The binder covers a patch of short helices and connecting loops on a HigA family addiction module antidote protein from the Terrabacteria group. A serine and a tyrosine lie at one end, an alanine, a threonine and a histidine in the middle, and lysines and an arginine at the other end. Every structure and binding effect here is a computer prediction, with nothing measured.

Target: MSTERRLSPIHPGKILNEEFLVPMQVSQYRLAKEMGVDATRIHSIVKGKRAITAETALLLGRFFGNSPGFWMGLQSQYDLEVAQDRLSESYPIGTETDRSGWVQAG

Starting binder, 75 residues: PSEAKLRSIVLEVLGDSELAQEFLREAGGDAEAFQQLVFPEAYKRVKAIEPPTPHEQNALLEIVEEEAEKFLAAQ

Predicted structure:
Amino acid sequence: MSTERRLSPIHPGKILNEEFLVPMQVSQYRLAKEMGVDATRIHSIVKGKRAITAETALLLGRFFGNSPGFWMGLQSQYDLEVAQDRLSESYPIGTETDRSGWVQAG
Amino acid sequence: PSEAKLRSIVLEVLGDSELAQEFLREAGGDAEAFQQLVFPEAYKRVKAIEPPTPHEQNALLEIVEEEAEKFLAAQ
Repeated sequence: MSTERRLSPIHPGKILNEEFLVPMQVSQYRLAKEMGVDATRIHSIVKGKRAITAETALLLGRFFGNSPGFWMGLQSQYDLEVAQDRLSESYPIGTETDRSGWVQAG
Repeated sequence: PSEAKLRSIVLEVLGDSELAQEFLREAGGDAEAFQQLVFPEAYKRVKAIEPPTPHEQNALLEIVEEEAEKFLAAQ
């Protein structure tokens, strides 16, 4: 009943690439140039190696015409799911340690 | 340019020992910082042949990541 039942956390960079860049035929280089950031930073985000910061979220919102909160929300959800997986590994459901304060009630 | 040509250009940049050592010093051991220095130089050399398509731009980023990581691991 650990994290094995849940899908792996989805990094917001995957959403950026698969739901925005690929369908719009916008290269990571082009996006970075329009945002005024290094292309390798966009690449690192797409590869799941770098978080979307508030500044990046504002620039993405400007480029795509959507809310910066959309991007911050994806990042926040990712961070939460990663933390939840880490806590579930430390305090598996149904062990003596599941009462330590980090394990979910259900 | 073909993927093989793109990779050869990246390897030329990494094989320029003065330039690669300068990039290593500037990056301070950080892999992403190193890539941030390698990619613009590789892109400049690709563009000098012919402007890369969006697909080729993405491929160049992948190649730079791959080859820079190998290079750093060999240091």

The binder meets this patch with its third and fourth helices. Every mutation is in the binder, and each mutant is compared with the baseline, the best design so far.

Q: Binder Gln57, in helix 4, hydrogen-bonds to target Ser27 and rests against Tyr29. Where does glutamine 57 to methionine belong: stronger predicted binder, weaker, or no change?

A: Much weaker, with no reliable bound structure predicted. Methionine is similar in length but lacks the amide, so the lost hydrogen bond is a likely cause.

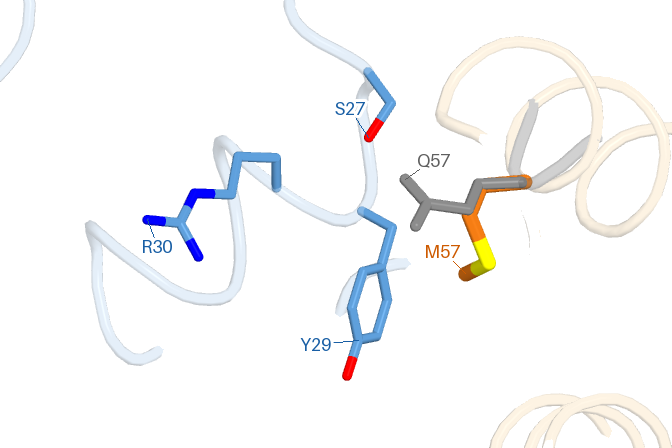
Glutamine 57 to methionine, overlaid on the earlier pose near Ser27, Tyr29 and Arg30, with the old side chain gray, the new one orange and target residues blue. These views use one predicted model apiece and draw its polar contacts as dashes; the discussion ignores those that don't recur across predictions.

Q: In helix 3, Glu32 forms a salt bridge with target Arg50, and Gln36 touches target Asp38. Is predicted binding diminished by glutamate 32 to glutamine with glutamine 36 to methionine?

A: Yes, greatly, and the binder cannot be placed with confidence. A charge and a polar side chain go together, so neither loss alone takes the blame.

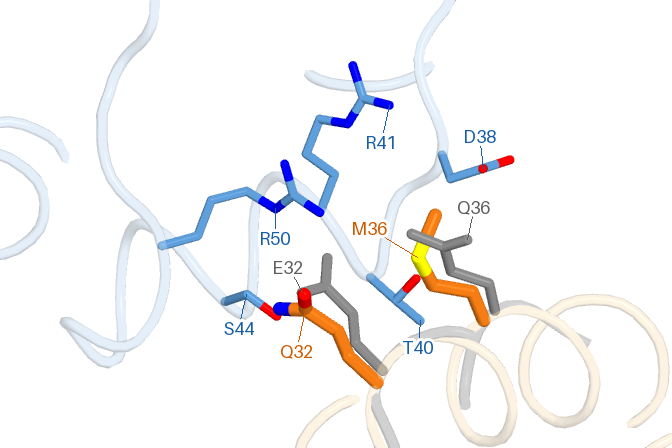
Glutamate 32 to glutamine and glutamine 36 to methionine, overlaid on the earlier pose near target Asp38 and Arg50.

Q: Binder Arg25, in helix 2, has no lasting target contact, while Gln57 meets target Ser27 and Tyr29. Weaker or stronger in prediction: arginine 25 to glutamate with glutamine 57 to glutamate?

A: Far stronger, and this becomes the baseline. Glu57 keeps the hydrogen bond and packing, and Glu25 stays off the interface. Binder Pro54 now touches target Ser27, while Gln35 leaves target Thr40 and Glu65 stops packing against Lys47. Added negative charge may suit this basic surface, though the credit cannot be divided.

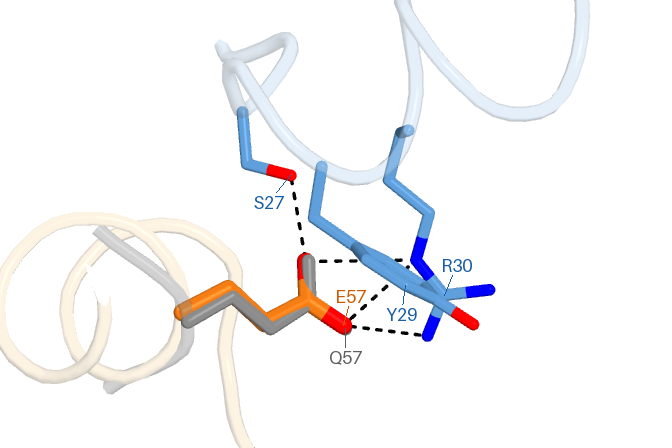
Glutamine 57 to glutamate, beside target Ser27, Tyr29 and Arg30.

Q: Glu57 hydrogen-bonds to target Ser27. Farther along helix 4, Glu62 touches target His43 and pairs with Lys47. Is glutamate 57 to leucine with glutamate 62 to alanine positive, negative or null for predicted affinity?

A: Strongly negative, most likely, with no dependable docking. Neither replacement can supply the hydrogen bond or salt bridge of its predecessor, and either loss could matter.

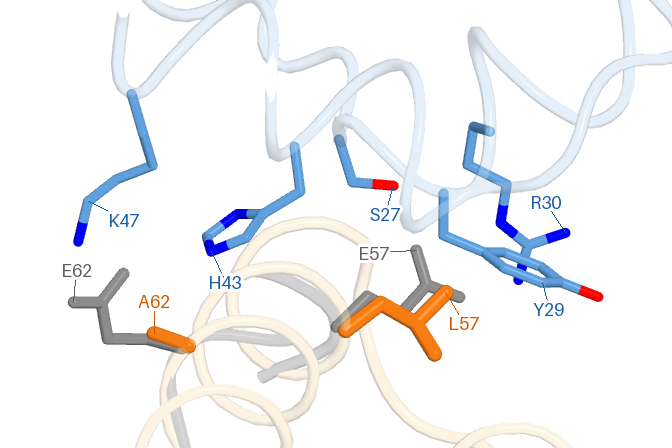
Glutamate 57 to leucine and glutamate 62 to alanine, overlaid on the earlier pose near target Ser27, Tyr29, His43 and Lys47.

Q: In helix 3, Gln36 now hydrogen-bonds to target Asp38 and touches Thr40, and Tyr43 leans on target Tyr29. What verdict would you give glutamine 36 to tyrosine with tyrosine 43 to glutamate?

A: Very unfavourable; predicted binding drops and the arrangement becomes uncertain. The new ring may crowd target Asp38, or glutamate may be a poor substitute for aromatic packing.

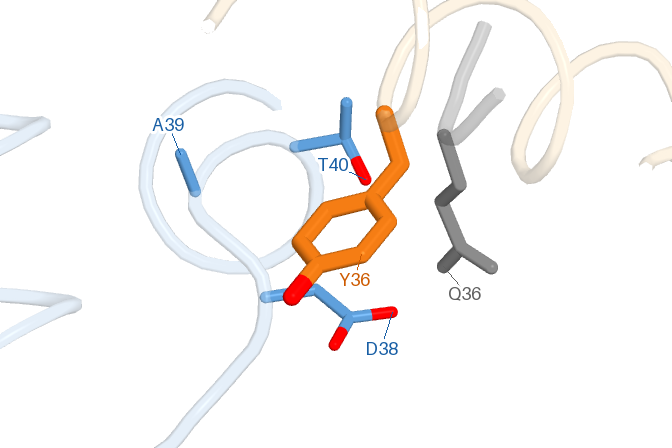
Glutamine 36 to tyrosine, beside target Asp38, Ala39 and Thr40.

Q: Glu32 pairs with target Arg50. Is the target predicted to be bound less tightly after glutamate 32 to arginine?

A: Yes, less tightly. Arg32 finds a hydrogen bond to the backbone of target Lys49 but sits close to Arg50, and binder Gln36 loses touch with target Thr40. Repulsion between the arginines probably outweighs the new bond.

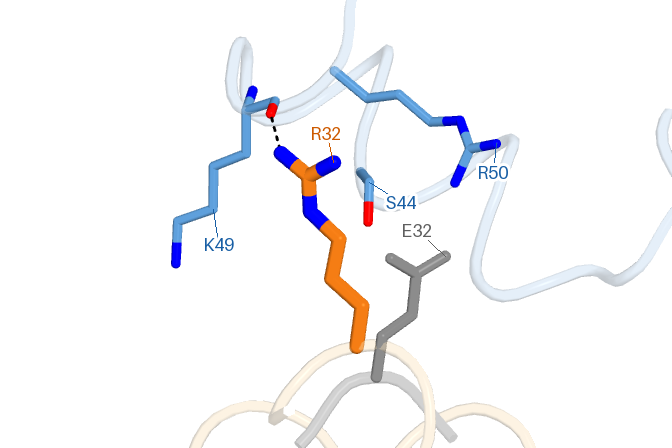
Glutamate 32 to arginine, beside target Ser44, Lys49 and Arg50.

Q: Glu32 and Glu62 form salt bridges with target Arg50 and Lys47, respectively. Sort glutamate 32 to lysine with glutamate 62 to methionine: stronger predicted binder, weaker, or no change?

A: Much weaker, and no trustworthy complex emerges. Lysine probably meets the same repulsion as arginine, while methionine gives up another charge pair.

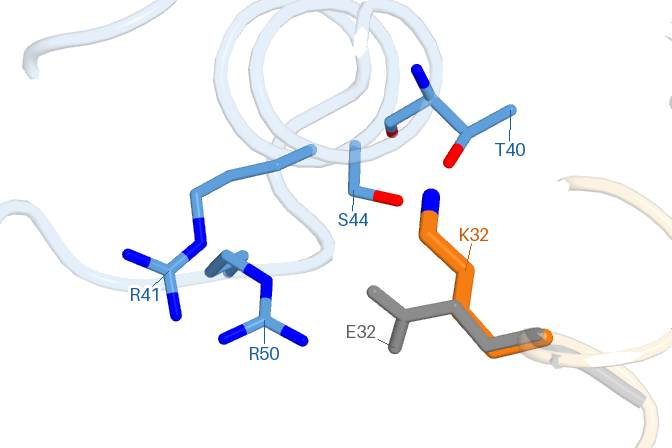
Glutamate 32 to lysine, overlaid on the earlier pose near target Arg41, Ser44 and Arg50.

Q: Glu57 meets target Ser27 and Tyr29. Glu65, also in helix 4, hydrogen-bonds to target His43 and pairs with Lys47 and Lys49. Is predicted binding diminished by glutamate 57 to lysine with glutamate 65 to alanine?

A: Yes, severely, leaving the binder's position unresolved. Lysine brings positive charge near target Arg30, and alanine abandons a polar network. Either could be responsible.

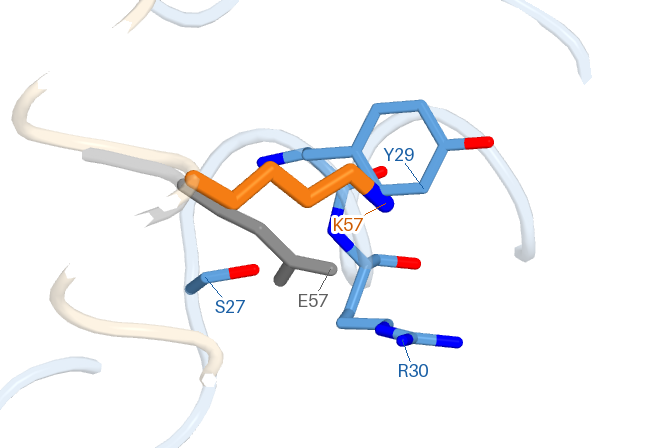
Glutamate 57 to lysine, overlaid on the earlier pose near target Ser27, Tyr29 and Arg30.

Q: Glu69, late in helix 4, forms a salt bridge with target Lys49. Weaker or stronger in prediction: glutamate 69 to aspartate?

A: Neither, so the baseline stays. The shorter aspartate only grazes target Lys49, which suggests that this outlying bridge contributes little, or that a nearby negative charge suffices.

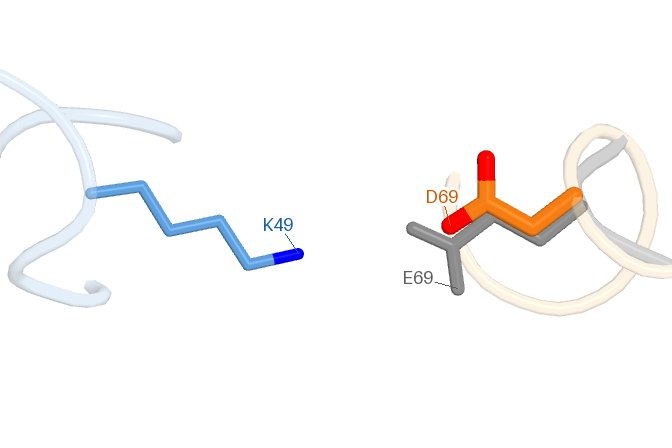
Glutamate 69 to aspartate, beside target Lys49.

Q: Return to Glu32 and its salt bridge with target Arg50. How would you rate glutamate 32 to asparagine for predicted affinity: positive, negative or null?

A: Null, most likely, and Glu32 is kept. Asparagine just brushes target Thr40 and Arg50. The bridge seems dispensable, which points to repulsion as arginine's problem here and casts suspicion on Met36 in the earlier mutant carrying Gln32.

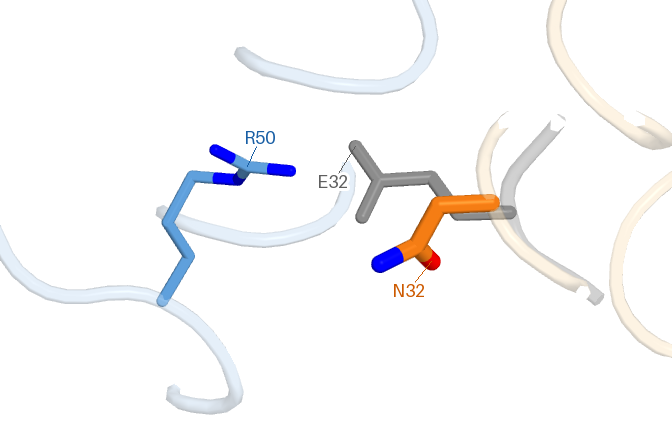
Glutamate 32 to asparagine, beside target Arg50.

Q: Phe39, in helix 3, lies against target Tyr29 and Ala39. Leu61, in helix 4, nestles among target Gln28, Ala39, Thr40 and His43. What is your verdict on phenylalanine 39 to glutamate with leucine 61 to threonine?

A: Very unfavourable; predicted binding falls and no clear binding mode remains. Together the mutations probably dismantle the hydrophobic centre of the interface, where polar groups are costly to bury.

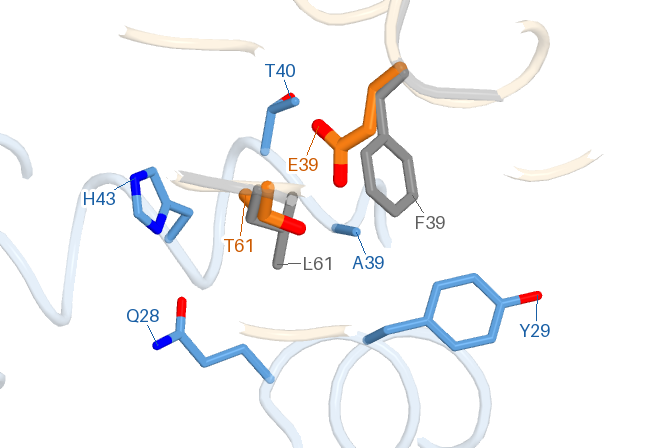
Phenylalanine 39 to glutamate and leucine 61 to threonine, overlaid on the earlier pose near target Gln28, Tyr29, Ala39, Thr40 and His43.

Q: Gln36 hydrogen-bonds to target Asp38, and Glu69 pairs with target Lys49. Is the target expected to be held less tightly after glutamine 36 to tryptophan with glutamate 69 to glutamine?

A: Yes, far less tightly, and the docking is unreliable. Because loosening the bridge at 69 was tolerated, bulky tryptophan is the likelier cause, although the lost charge may contribute.

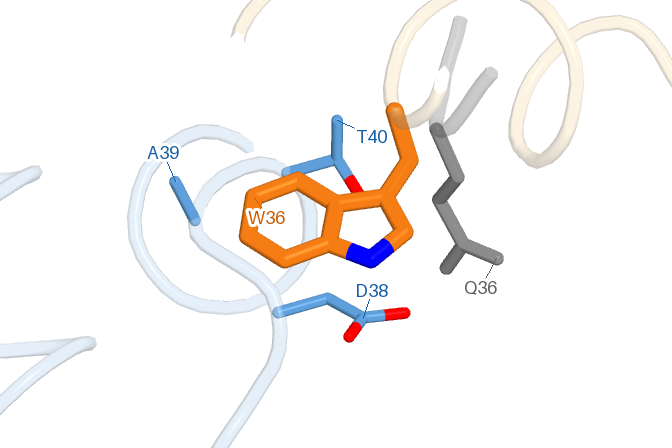
Glutamine 36 to tryptophan, beside target Asp38, Ala39 and Thr40.

Q: Ala59 sits in helix 4 without a lasting target contact. Which bin takes alanine 59 to leucine: stronger predicted binder, weaker, or no change?

A: Stronger, and it joins the baseline. Leu59 also stays off the target, and binder Pro54 loses its contact with target Ser27. The contacts do not explain the gain; perhaps leucine steadies the binder's fold.

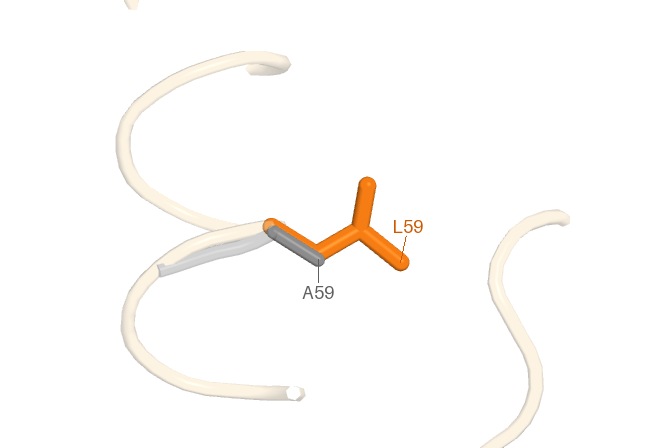
Alanine 59 to leucine, with no target residue close enough to draw.

Q: In this baseline, Glu57 hydrogen-bonds to target Ser27, touches Tyr29 and forms a salt bridge with Arg30. Is predicted binding diminished by glutamate 57 to isoleucine?

A: Yes, sharply, with no credible placement on the target. Isoleucine can make neither polar interaction, and its branched shape may also fit poorly.

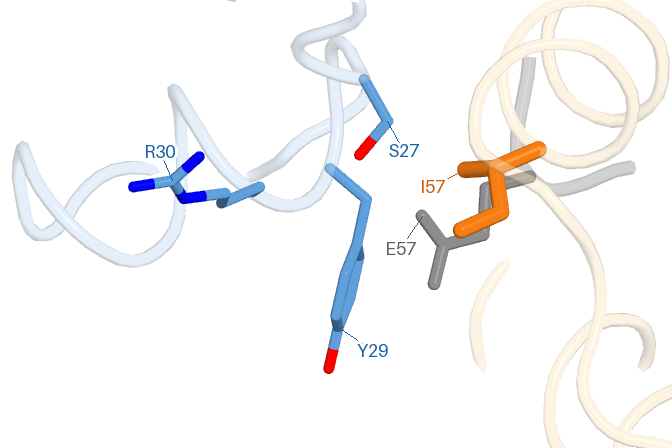
Glutamate 57 to isoleucine, beside target Ser27, Tyr29 and Arg30.

Q: Binder Glu22, in helix 2, and binder Asp30, in a loop, have no persistent target contacts. Weaker or stronger in prediction: glutamate 22 to arginine with aspartate 30 to serine?

A: Neither, and the baseline stands. Both replacements remain off the interface. The binder becomes less negative at no apparent cost, so the location of a charge probably matters more than the total.

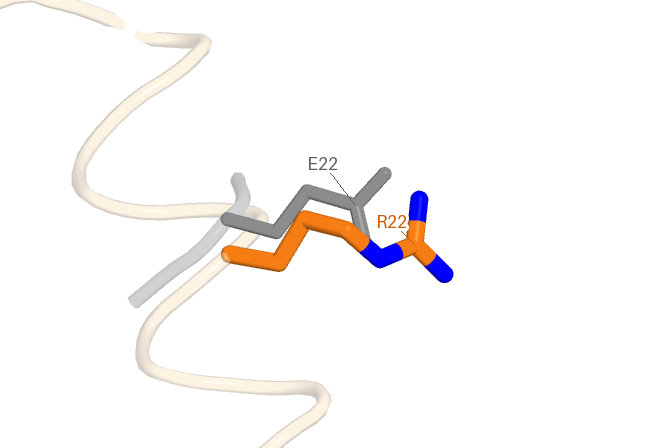
Glutamate 22 to arginine, with no target residue near enough to show.

Q: Binder Tyr43 touches target Tyr29. Asn58, in helix 4, rests on target Ser27 and hydrogen-bonds to the backbone of Gln28. Rate tyrosine 43 to valine with asparagine 58 to histidine for predicted affinity: positive, negative or null?

A: Strongly negative, most likely, with the bound arrangement in doubt. Valine may fall short of target Tyr29, and histidine may be too large to preserve the backbone bond. Their effects cannot be separated.

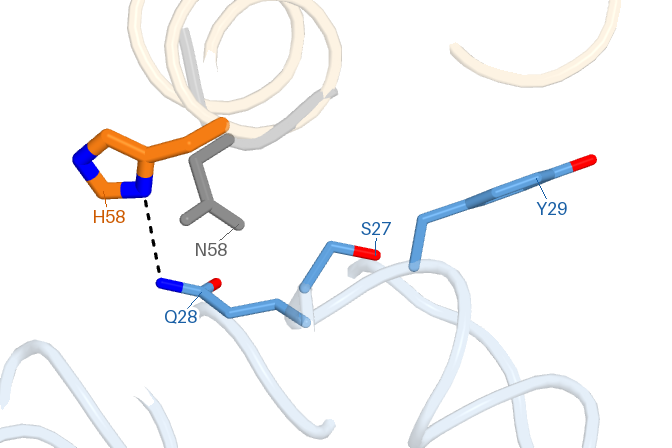
Asparagine 58 to histidine, beside target Ser27, Gln28 and Tyr29.

Q: Glu57 engages target Ser27, Tyr29 and Arg30. What verdict would you give glutamate 57 to tyrosine?

A: Very unfavourable; predicted binding goes down and no convincing complex forms. Tyrosine can hydrogen-bond, but its hydroxyl sits beyond a rigid ring. The site seems to need an acceptor with the reach of glutamate or glutamine.

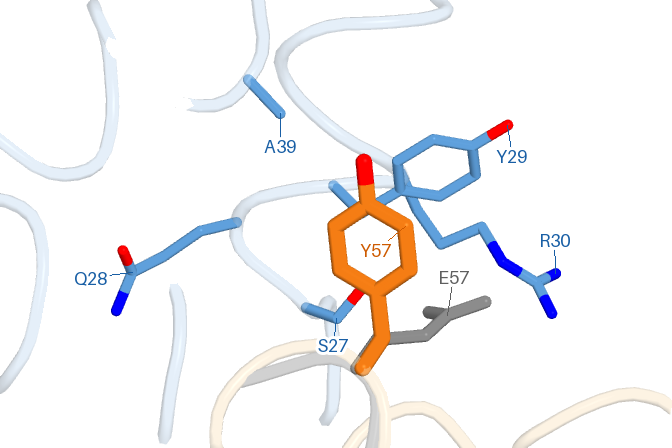
Glutamate 57 to tyrosine, overlaid on the earlier pose near target Ser27, Tyr29 and Arg30.

Q: Leu61 fills the space among target Gln28, Ala39, Thr40 and His43. Is the target predicted to be bound less tightly after leucine 61 to valine?

A: Yes, much less tightly, and the binder's placement becomes uncertain. Valine is hydrophobic too, but it is shorter and less suited to a helix. Size and shape evidently count here.

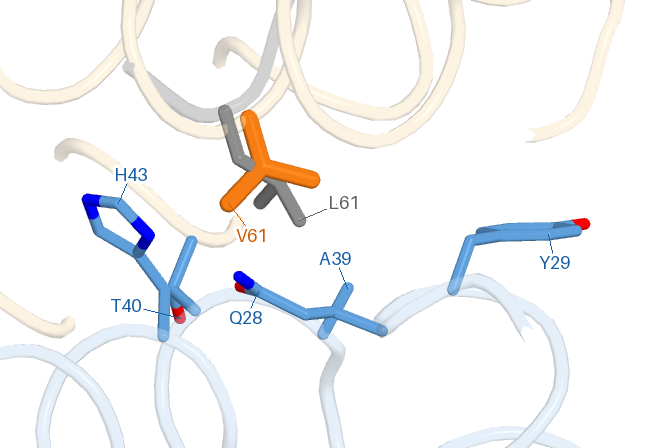
Leucine 61 to valine, beside target Gln28, Ala39, Thr40 and His43.

Q: Neither Pro1, at the binder's tip, nor Leu37, in helix 3, keeps contact with the target. Sort proline 1 to methionine with leucine 37 to proline: stronger predicted binder, weaker, or no change?

A: Stronger, and both are kept. Neither new residue settles against the target, so the contacts offer no explanation. Proline usually disrupts helices, which makes this a poor basis for a general rule.

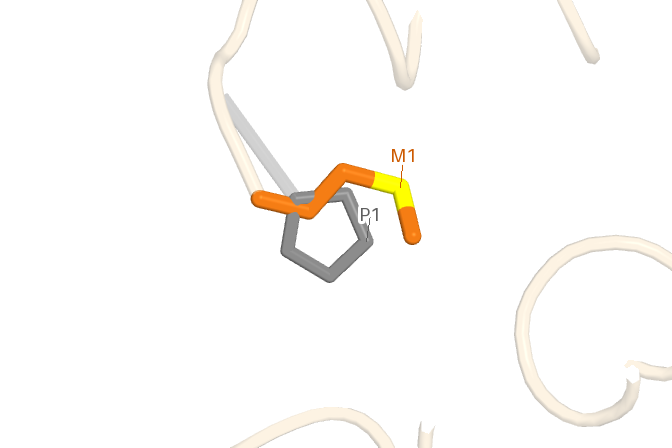
Proline 1 to methionine, with no target residue within drawing range.

That mutant is the best design overall, with a confidently modelled interface and far better predicted binding than the start. It carries Met1, Glu25, Pro37, Glu57 and Leu59.

Final binder: MSEAKLRSIVLEVLGDSELAQEFLEEAGGDAEAFQQPVFPEAYKRVKAIEPPTPHEENLLLEIVEEEAEKFLAAQ

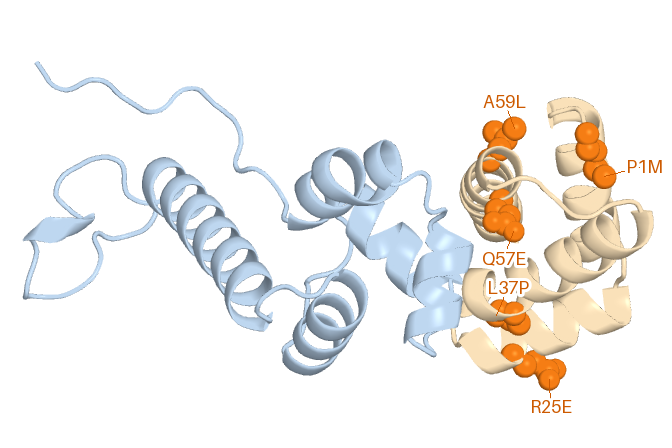
The final complex, with the target pale blue, the binder pale orange and side chains that differ from the start as orange spheres.

What does this target want? The predictions favor leucine at binder position 61, set among target Gln28, Ala39, Thr40 and His43, and glutamate at 57, hydrogen-bonded to target Ser27. Glutamine also serves at 57, but hydrophobic or aromatic residues there, like valine at 61, are best avoided.

They also favor keeping the binder's aromatic Phe39 and Tyr43 against target Tyr29, its Gln36 beside target Asp38, its Asn58 at the backbone of target Gln28, and its acidic Glu62 and Glu65 facing target His43 and the nearby lysines. These were only mutated in pairs, so their individual importance is less certain.

The edges are more forgiving in prediction: binder position 69 accepts either acid, and 32 accepts glutamate or asparagine, though positive charge beside target Arg50 is disfavored. Positions off the interface are also worth exploring, since some predicted gains arise there.